Researcher: The target is the bacterial addiction module toxin RelE: MPPSQLKPTPLPTARKQLRYVGSAQKDLLKFPSEVREEVAHALRVAQRGRKPLSAKPLTGDPAFKGASTLEIVEDHDTNTYRVIITVKYPEVVYVIDAFQKKSTSGISTPQKDIRRIKARLKTAAAEYAKEFKASGAK

The starting design is a 90-residue minibinder: DPLEELLEMFEDAKAAAEAGDDEEFKELYIEAAFQFYYYLRKEKGMSKKKAREIFKKAAGLNVKKKKKEKFIFFEKVKKLKEEEEAKKKQ

Structure prediction before any mutation:
């Protein structure tokens, strides 16, 4: 059989790519191993184009809806861990932020974190345009 | 509807198993089992500890490779969906 006739990799309905913005990957790696495992499973669900049941829409700023921003929430011991992702893009899931919940304010995210997340959503949009629109005229 | 989405996910895993694609079956089944784990916690109020034990059993079934054991959780989701539909008719 010619190599070009071998069975191709899974079709486009398989998994989206996964990319990390800023220090998000480094911050996620600091989480307890059980939390990292559960986040990894949630990310795989998101990469299949389905909403992880551990996730909810991120609130606290109008920009989060427009960017299809989700917050994965994981409890471990007495701590809560949050991983912010965007599922806006058909080819890729961006991991925007990862942090431990430090307060129980009425807003789910402190103002400092809101500014960081908004900036990283813009970074993800710019990276998406460079990487996928330039290569995927198709 | 989370139960309908769970049924779709397990049906996709079943189709992969029937096609003989063991690697795809494993991936799809674990994804479905993880969603079921959170359904149990969020919708049925199950403790994280108990729900995690169920998830670990689902993940471990791939090692034994018995087909009937692989679909135990799919049948459980089907039963839950049937119970949900029966309640709507009361």

How does it sit?

Modeller: The structures and outcomes here all come from computation, and none is measured. The binder's second helix lies across a target helix. Binder E24, E27, L28 and E31 gather around target R48, F34 rests on target E38, H41 and A42, and Q35 and Y38 reach the loop around target L53. From the first helix, E8, M9 and D12 meet target R50. From the third, K48 and R52 face an acidic patch including target E34 and E38, while F55 touches target H41.

Researcher: What does F34->H + K48->H do to the binder?

Modeller: That candidate ranks far lower. H34 hydrogen-bonds to target E38 and still touches H41, but covers less of that helix. H48, shorter than lysine and mostly uncharged, loses the salt bridges to target E34 and E38 and the hydrogen bond to the D75 backbone. Either substitution could be responsible.

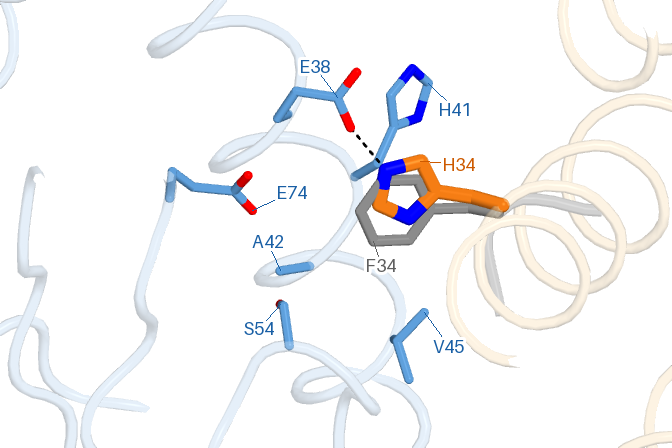
F34->H near target E38, H41 and A42, with the old side chain gray, the new one orange and target residues blue. Here and below, any dashes link polar atoms that lie close in one sampled model; the text goes by what most predictions agree on, which may be fewer bonds.

Researcher: And E27->D + K48->Y?

Modeller: It is predicted to be deleterious. The shorter D27 keeps a salt bridge to target R15 but loses the one to R48. Binder Y48 only grazes target E34 and E38, so charge pairing probably suffers at both sites.

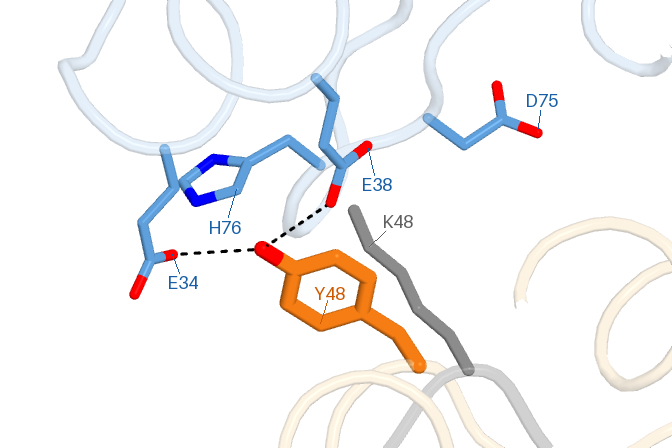
K48->Y beside target E34, E38 and D75.

Researcher: How does E31->D + F34->L fare?

Modeller: Lower than the incumbent, still the starting design. D31 pairs with target R44 and R48 and hydrogen-bonds to H41. But L34 retains only target H41, binder Y37 leaves target E38, and binder K48 loses target E34. The new polar contacts apparently don't compensate.

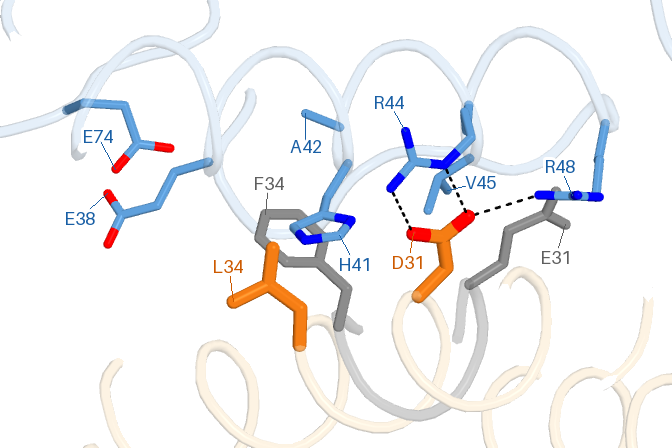
E31->D + F34->L among target E38, H41, R44 and R48.

Researcher: What about E24->N + E27->Y?

Modeller: The pair ranks lower. Both glutamates formed salt bridges with target R48, and E27 also with R15. Now N24 brushes target L11, and Y27 hardly engages the arginines. Removing negative charge beside this basic patch is a plausible cost.

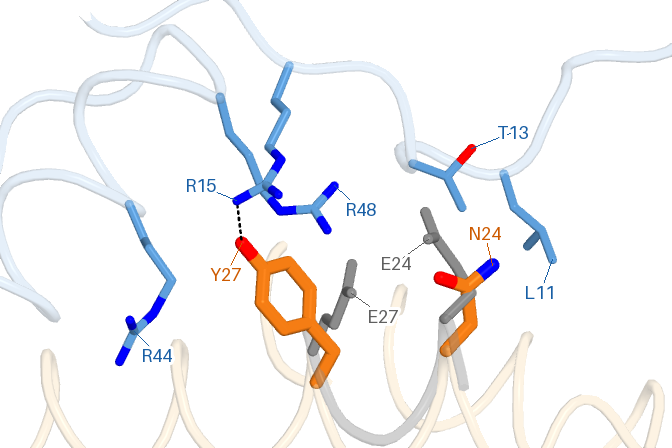
E24->N + E27->Y near target L11, R15, R44 and R48.

Researcher: E24->T + Q35->L?

Modeller: Strongly deleterious in the prediction, with no reliable placement of the binder. In the incumbent, Q35 lies against target V45, P52 and L53 and hydrogen-bonds to the backbone of K51 and L53. Leucine's side chain cannot make those bonds, and threonine lacks the charge E24 offered target R48.

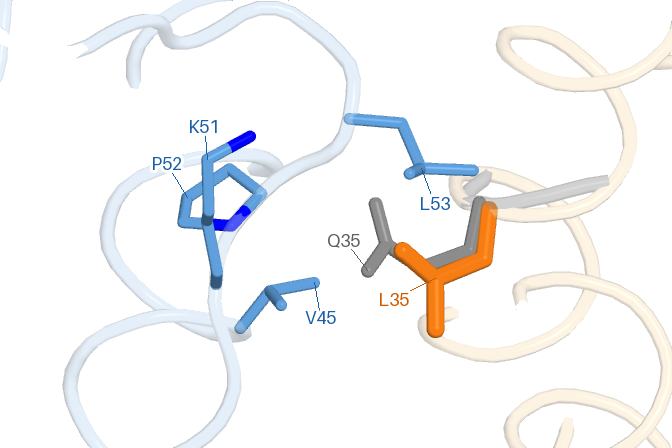
Q35->L laid onto the earlier pose, by target V45, K51, P52 and L53.

Researcher: What happens with L28->A + Q35->V?

Modeller: The ranking falls a long way, and the binder shifts. A28 no longer reaches target R48, and V35 touches only target L53, without the backbone bonds. Binder M9 and F55 also lose their packing. The smaller side chains may leave the central helix poorly seated.

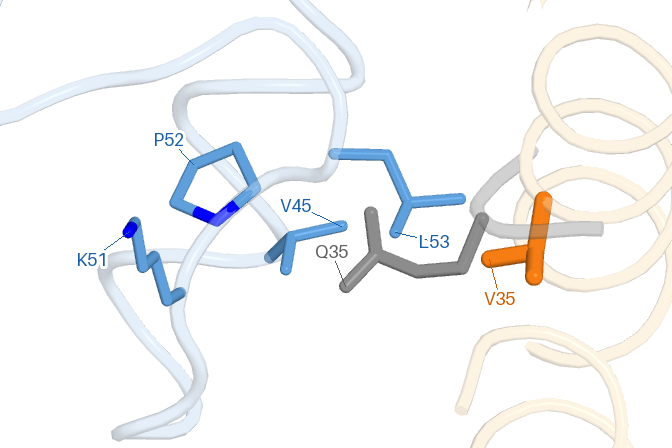
Q35->V facing target V45, K51, P52 and L53.

Researcher: And Q35->L + F55->T?

Modeller: It ranks far lower, and its pose is too uncertain to read. Position 35 again loses its hydrogen-bonding group, and the ring that lay on target H41 is gone. The recurrence casts suspicion on a nonpolar residue at 35, though that change always comes with another.

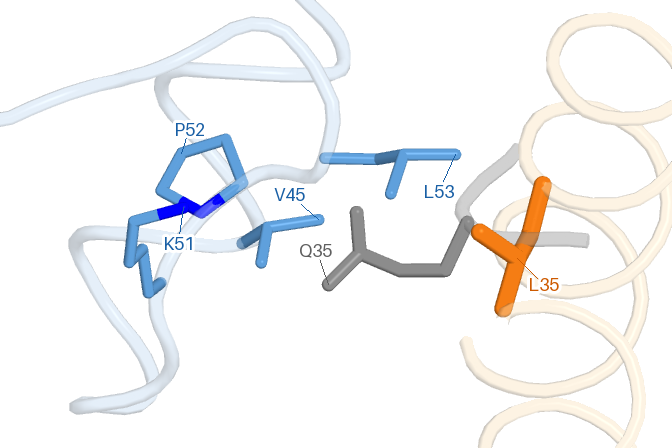
Q35->L near target V45, K51, P52 and L53.

Researcher: What is the call on M9->D + Y38->H?

Modeller: Heavily deleterious, with no dependable pose predicted. In the incumbent, M9 packs against target R50, while Y38 covers target L53 and S54 and hydrogen-bonds to E74. Aspartate offers little packing surface and histidine has less reach than tyrosine, but this candidate can't separate their effects.

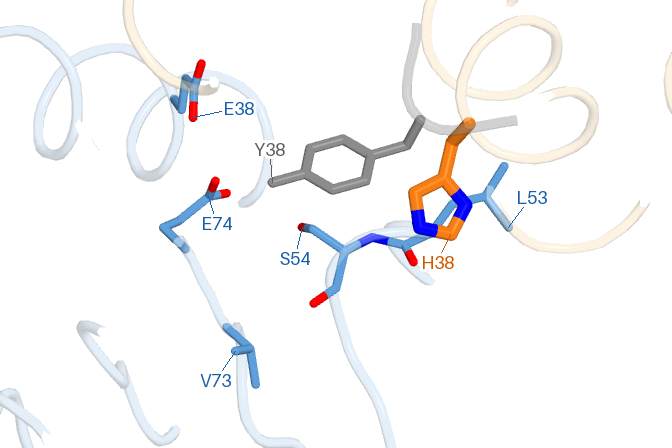
Y38->H laid onto the earlier pose, near target E38, L53, S54 and E74.

Researcher: How about E5->K + E24->Y?

Modeller: Far below the incumbent, again without a trustworthy pose. Binder E5 only skims target R50, but a lysine there could repel it. Tyrosine at 24 also gives up the salt bridge to target R48.

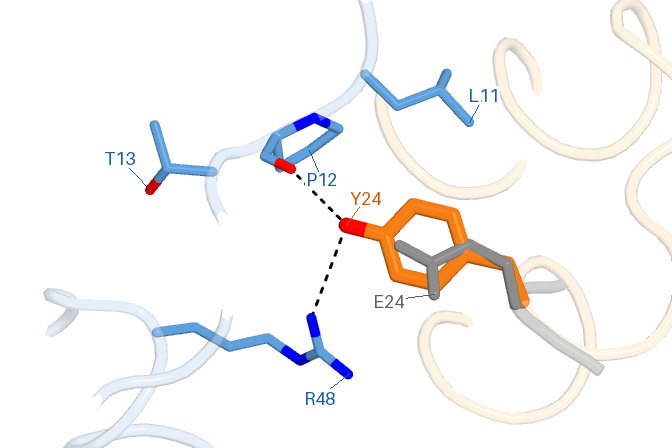
E24->Y near target L11, P12, T13 and R48.

Researcher: What does K14->F + E31->L do?

Modeller: It is predicted to be beneficial and becomes the incumbent, so both substitutions carry forward. E31 paired with target R48, whereas L31 packs against target R44 and V45. Valine and the hydrocarbon stem of arginine offer a nonpolar surface that plausibly suits leucine. Binder position 14 has no lasting target contact before or after, though an indirect contribution remains possible.

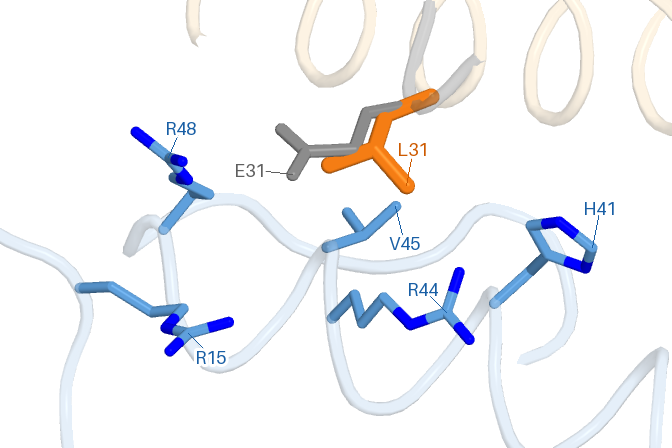
E31->L beside target R44, V45 and R48.

Researcher: And E24->V + K48->P?

Modeller: This ranks lower than the new incumbent. V24 trades the salt bridge with target R48 for contact with P12. Binder P48 loses hold of the acidic patch, and proline may strain its helix. Binder R41 and K42 pick up salt bridges to target E38 and D75, apparently without making up the loss.

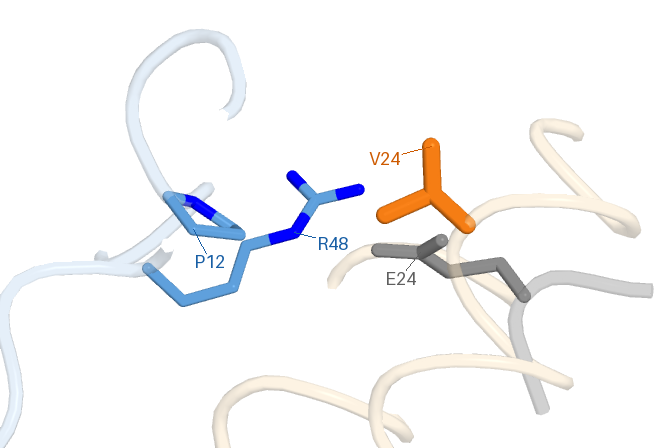
E24->V with target P12 and R48.

Researcher: What about D12->Q + Y37->R?

Modeller: The prediction is neutral, so the incumbent stays. Q12 gives up the salt bridge to target R50, while binder R37 replaces a hydrogen bond to target E38 with a salt bridge. Binder Y38 also loses target E74. The changes may offset each other, or each may matter little.

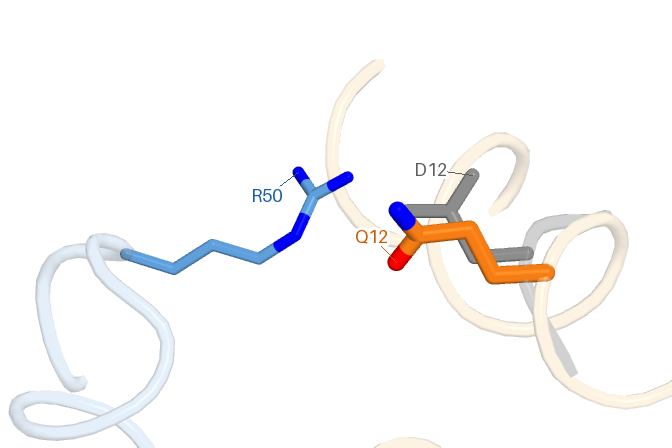
D12->Q next to target R50.

Researcher: M9->Q + R41->K?

Modeller: That one ranks lower. Q9 still lies against target R50 and adds a bond to the K51 backbone, and binder K41 pairs with target E38, which R41 scarcely touched. However, the pose moves, and binder Q35 loses target K51 and P52. The new bonds may come at the expense of the central fit.

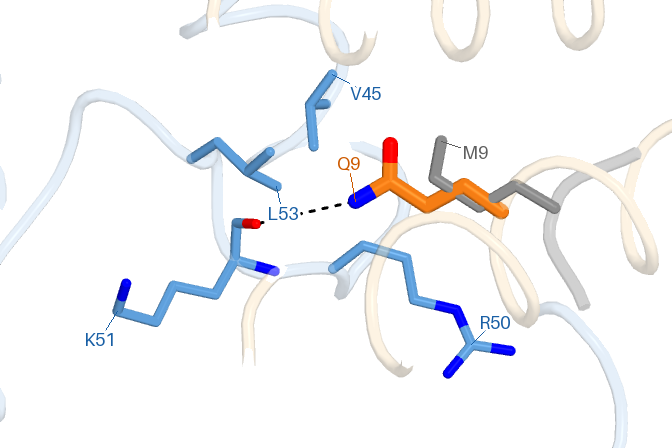
M9->Q near target R50, K51 and L53.

Researcher: How does M9->E + E24->W come out?

Modeller: It is predicted to be deleterious. E9 packs against target R50 as methionine did, without forming a salt bridge. W24 rests on target R48 but cannot pair with its charge, and that contact may be a poor replacement.

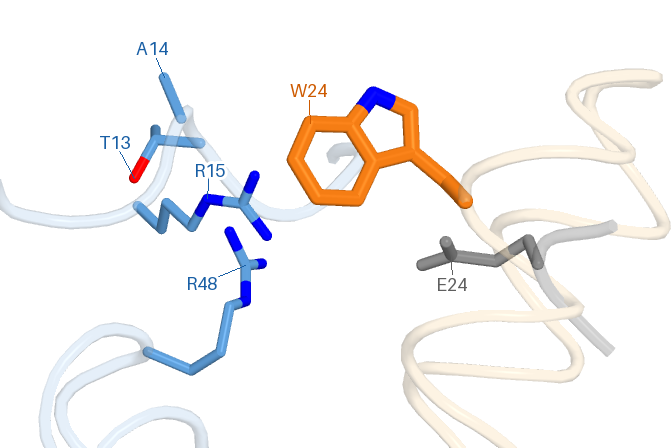
E24->W near target T13, R15 and R48.

Researcher: And E24->V + E27->W?

Modeller: The ranking drops. V24 leaves target R48 for P12 and T13. W27 lies against target L11, R44 and R48, where the incumbent's E27 makes only glancing contact with the arginines. The added packing seems not to repay the lost negative charge.

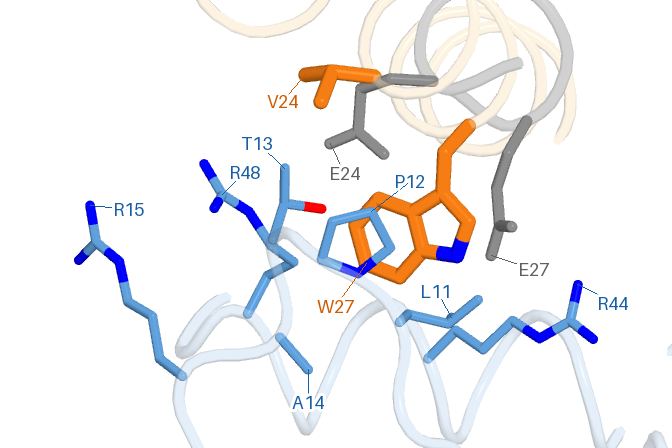
E24->V + E27->W among target L11, P12, T13, R44 and R48.

Researcher: What happens with F34->G + Q35->E?

Modeller: It ranks about level, and the incumbent is kept. G34 loses nearly all the ring's contacts, but binder Y38 now packs against target H41 and E74. E35 preserves glutamine's packing and its bond to the target L53 backbone, exchanging the K51 bond for one to H41. These adjustments may compensate, so F34 looks dispensable in this setting.

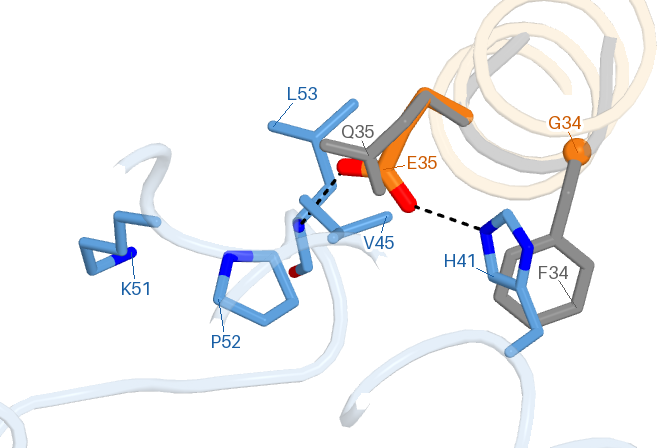
F34->G + Q35->E by target H41, V45, P52 and L53, with the old binder laid onto the new pose.

Researcher: What about D12->N + Y38->H?

Modeller: This candidate ranks higher and takes over as incumbent. N12 gives up the salt bridge to target R50 and only brushes it and T9. Binder H38 keeps tyrosine's packing on target L53 and S54 but hydrogen-bonds to target E38 instead of E74. The smaller ring may fit well here, though neither substitution is isolated. Its earlier poor showing could therefore reflect M9->D, or the E31 and K14 background.

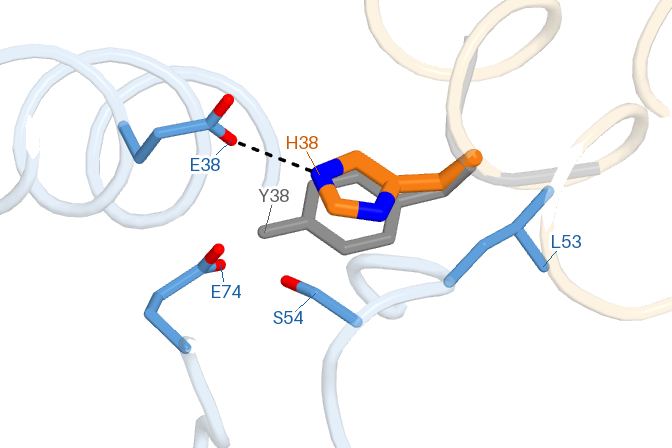
Y38->H near target E38, L53, S54 and E74, with the old binder laid onto the new pose.

Researcher: And I30->R + Q35->E?

Modeller: Predicted to be strongly deleterious. Binder I30 had little contact, whereas R30 pairs with target E37 and hydrogen-bonds to H41. E35 loses the target K51 backbone bond, the pose shifts, and binder H38 loses target E38 and L53 while gaining E74. Since Q35->E appeared in a neutral pair, R30 or the changed surroundings may be the cause.

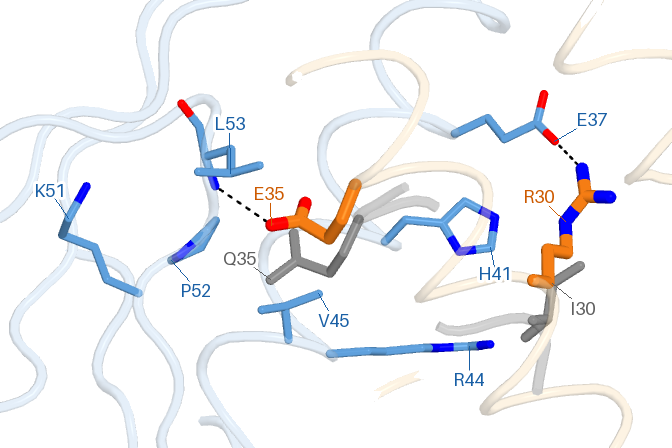
I30->R + Q35->E among target E37, H41, K51 and L53.

Researcher: Which design is best overall?

Modeller: The one carrying D12->N + K14->F + E31->L + Y38->H, which ranks far higher than the start and has a confidently predicted interface: DPLEELLEMFENAFAAAEAGDDEEFKELYILAAFQFYHYLRKEKGMSKKKAREIFKKAAGLNVKKKKKEKFIFFEKVKKLKEEEEAKKKQ

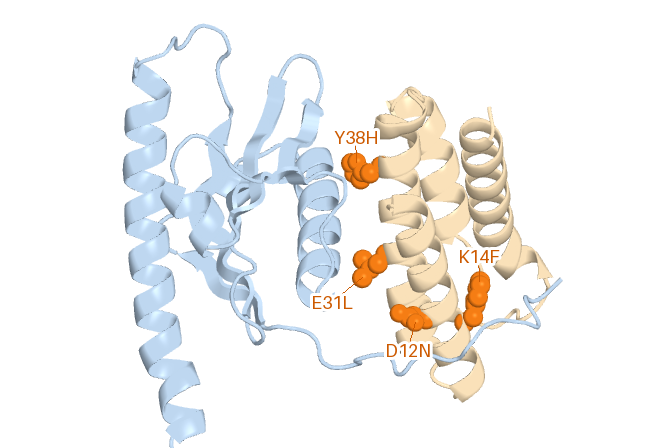
The final complex, with the target pale blue, the binder pale orange and side chains that differ from the start as orange spheres.

Researcher: So what does this target want from a binder?

Modeller: With the caution that every substitution comes in a pair, the predictions favor a well-seated second helix with matching charges on either side. At its center, they favor leucine at binder 31 against target R44 and V45, and glutamine at 35 bonding to the backbone of target K51 and L53. Histidine at binder 38 can both pack against that loop and bond to target E38. F34 covers target H41 and A42 in the best design, although one candidate manages without it.

On the basic side, they favor glutamates at binder 24 and 27 near target R48 and R44, with L28 against R48 and M9 against R50. The charge at binder 12 appears unnecessary. On the acidic side, the best design keeps binder K48 and R52 facing target E34, E37 and E38.

The predictions argue against a nonpolar residue at binder 35, losing the charge at 24 or 48, and replacing M9 with a polar residue. Extra contacts that come with a displaced binder also fare poorly.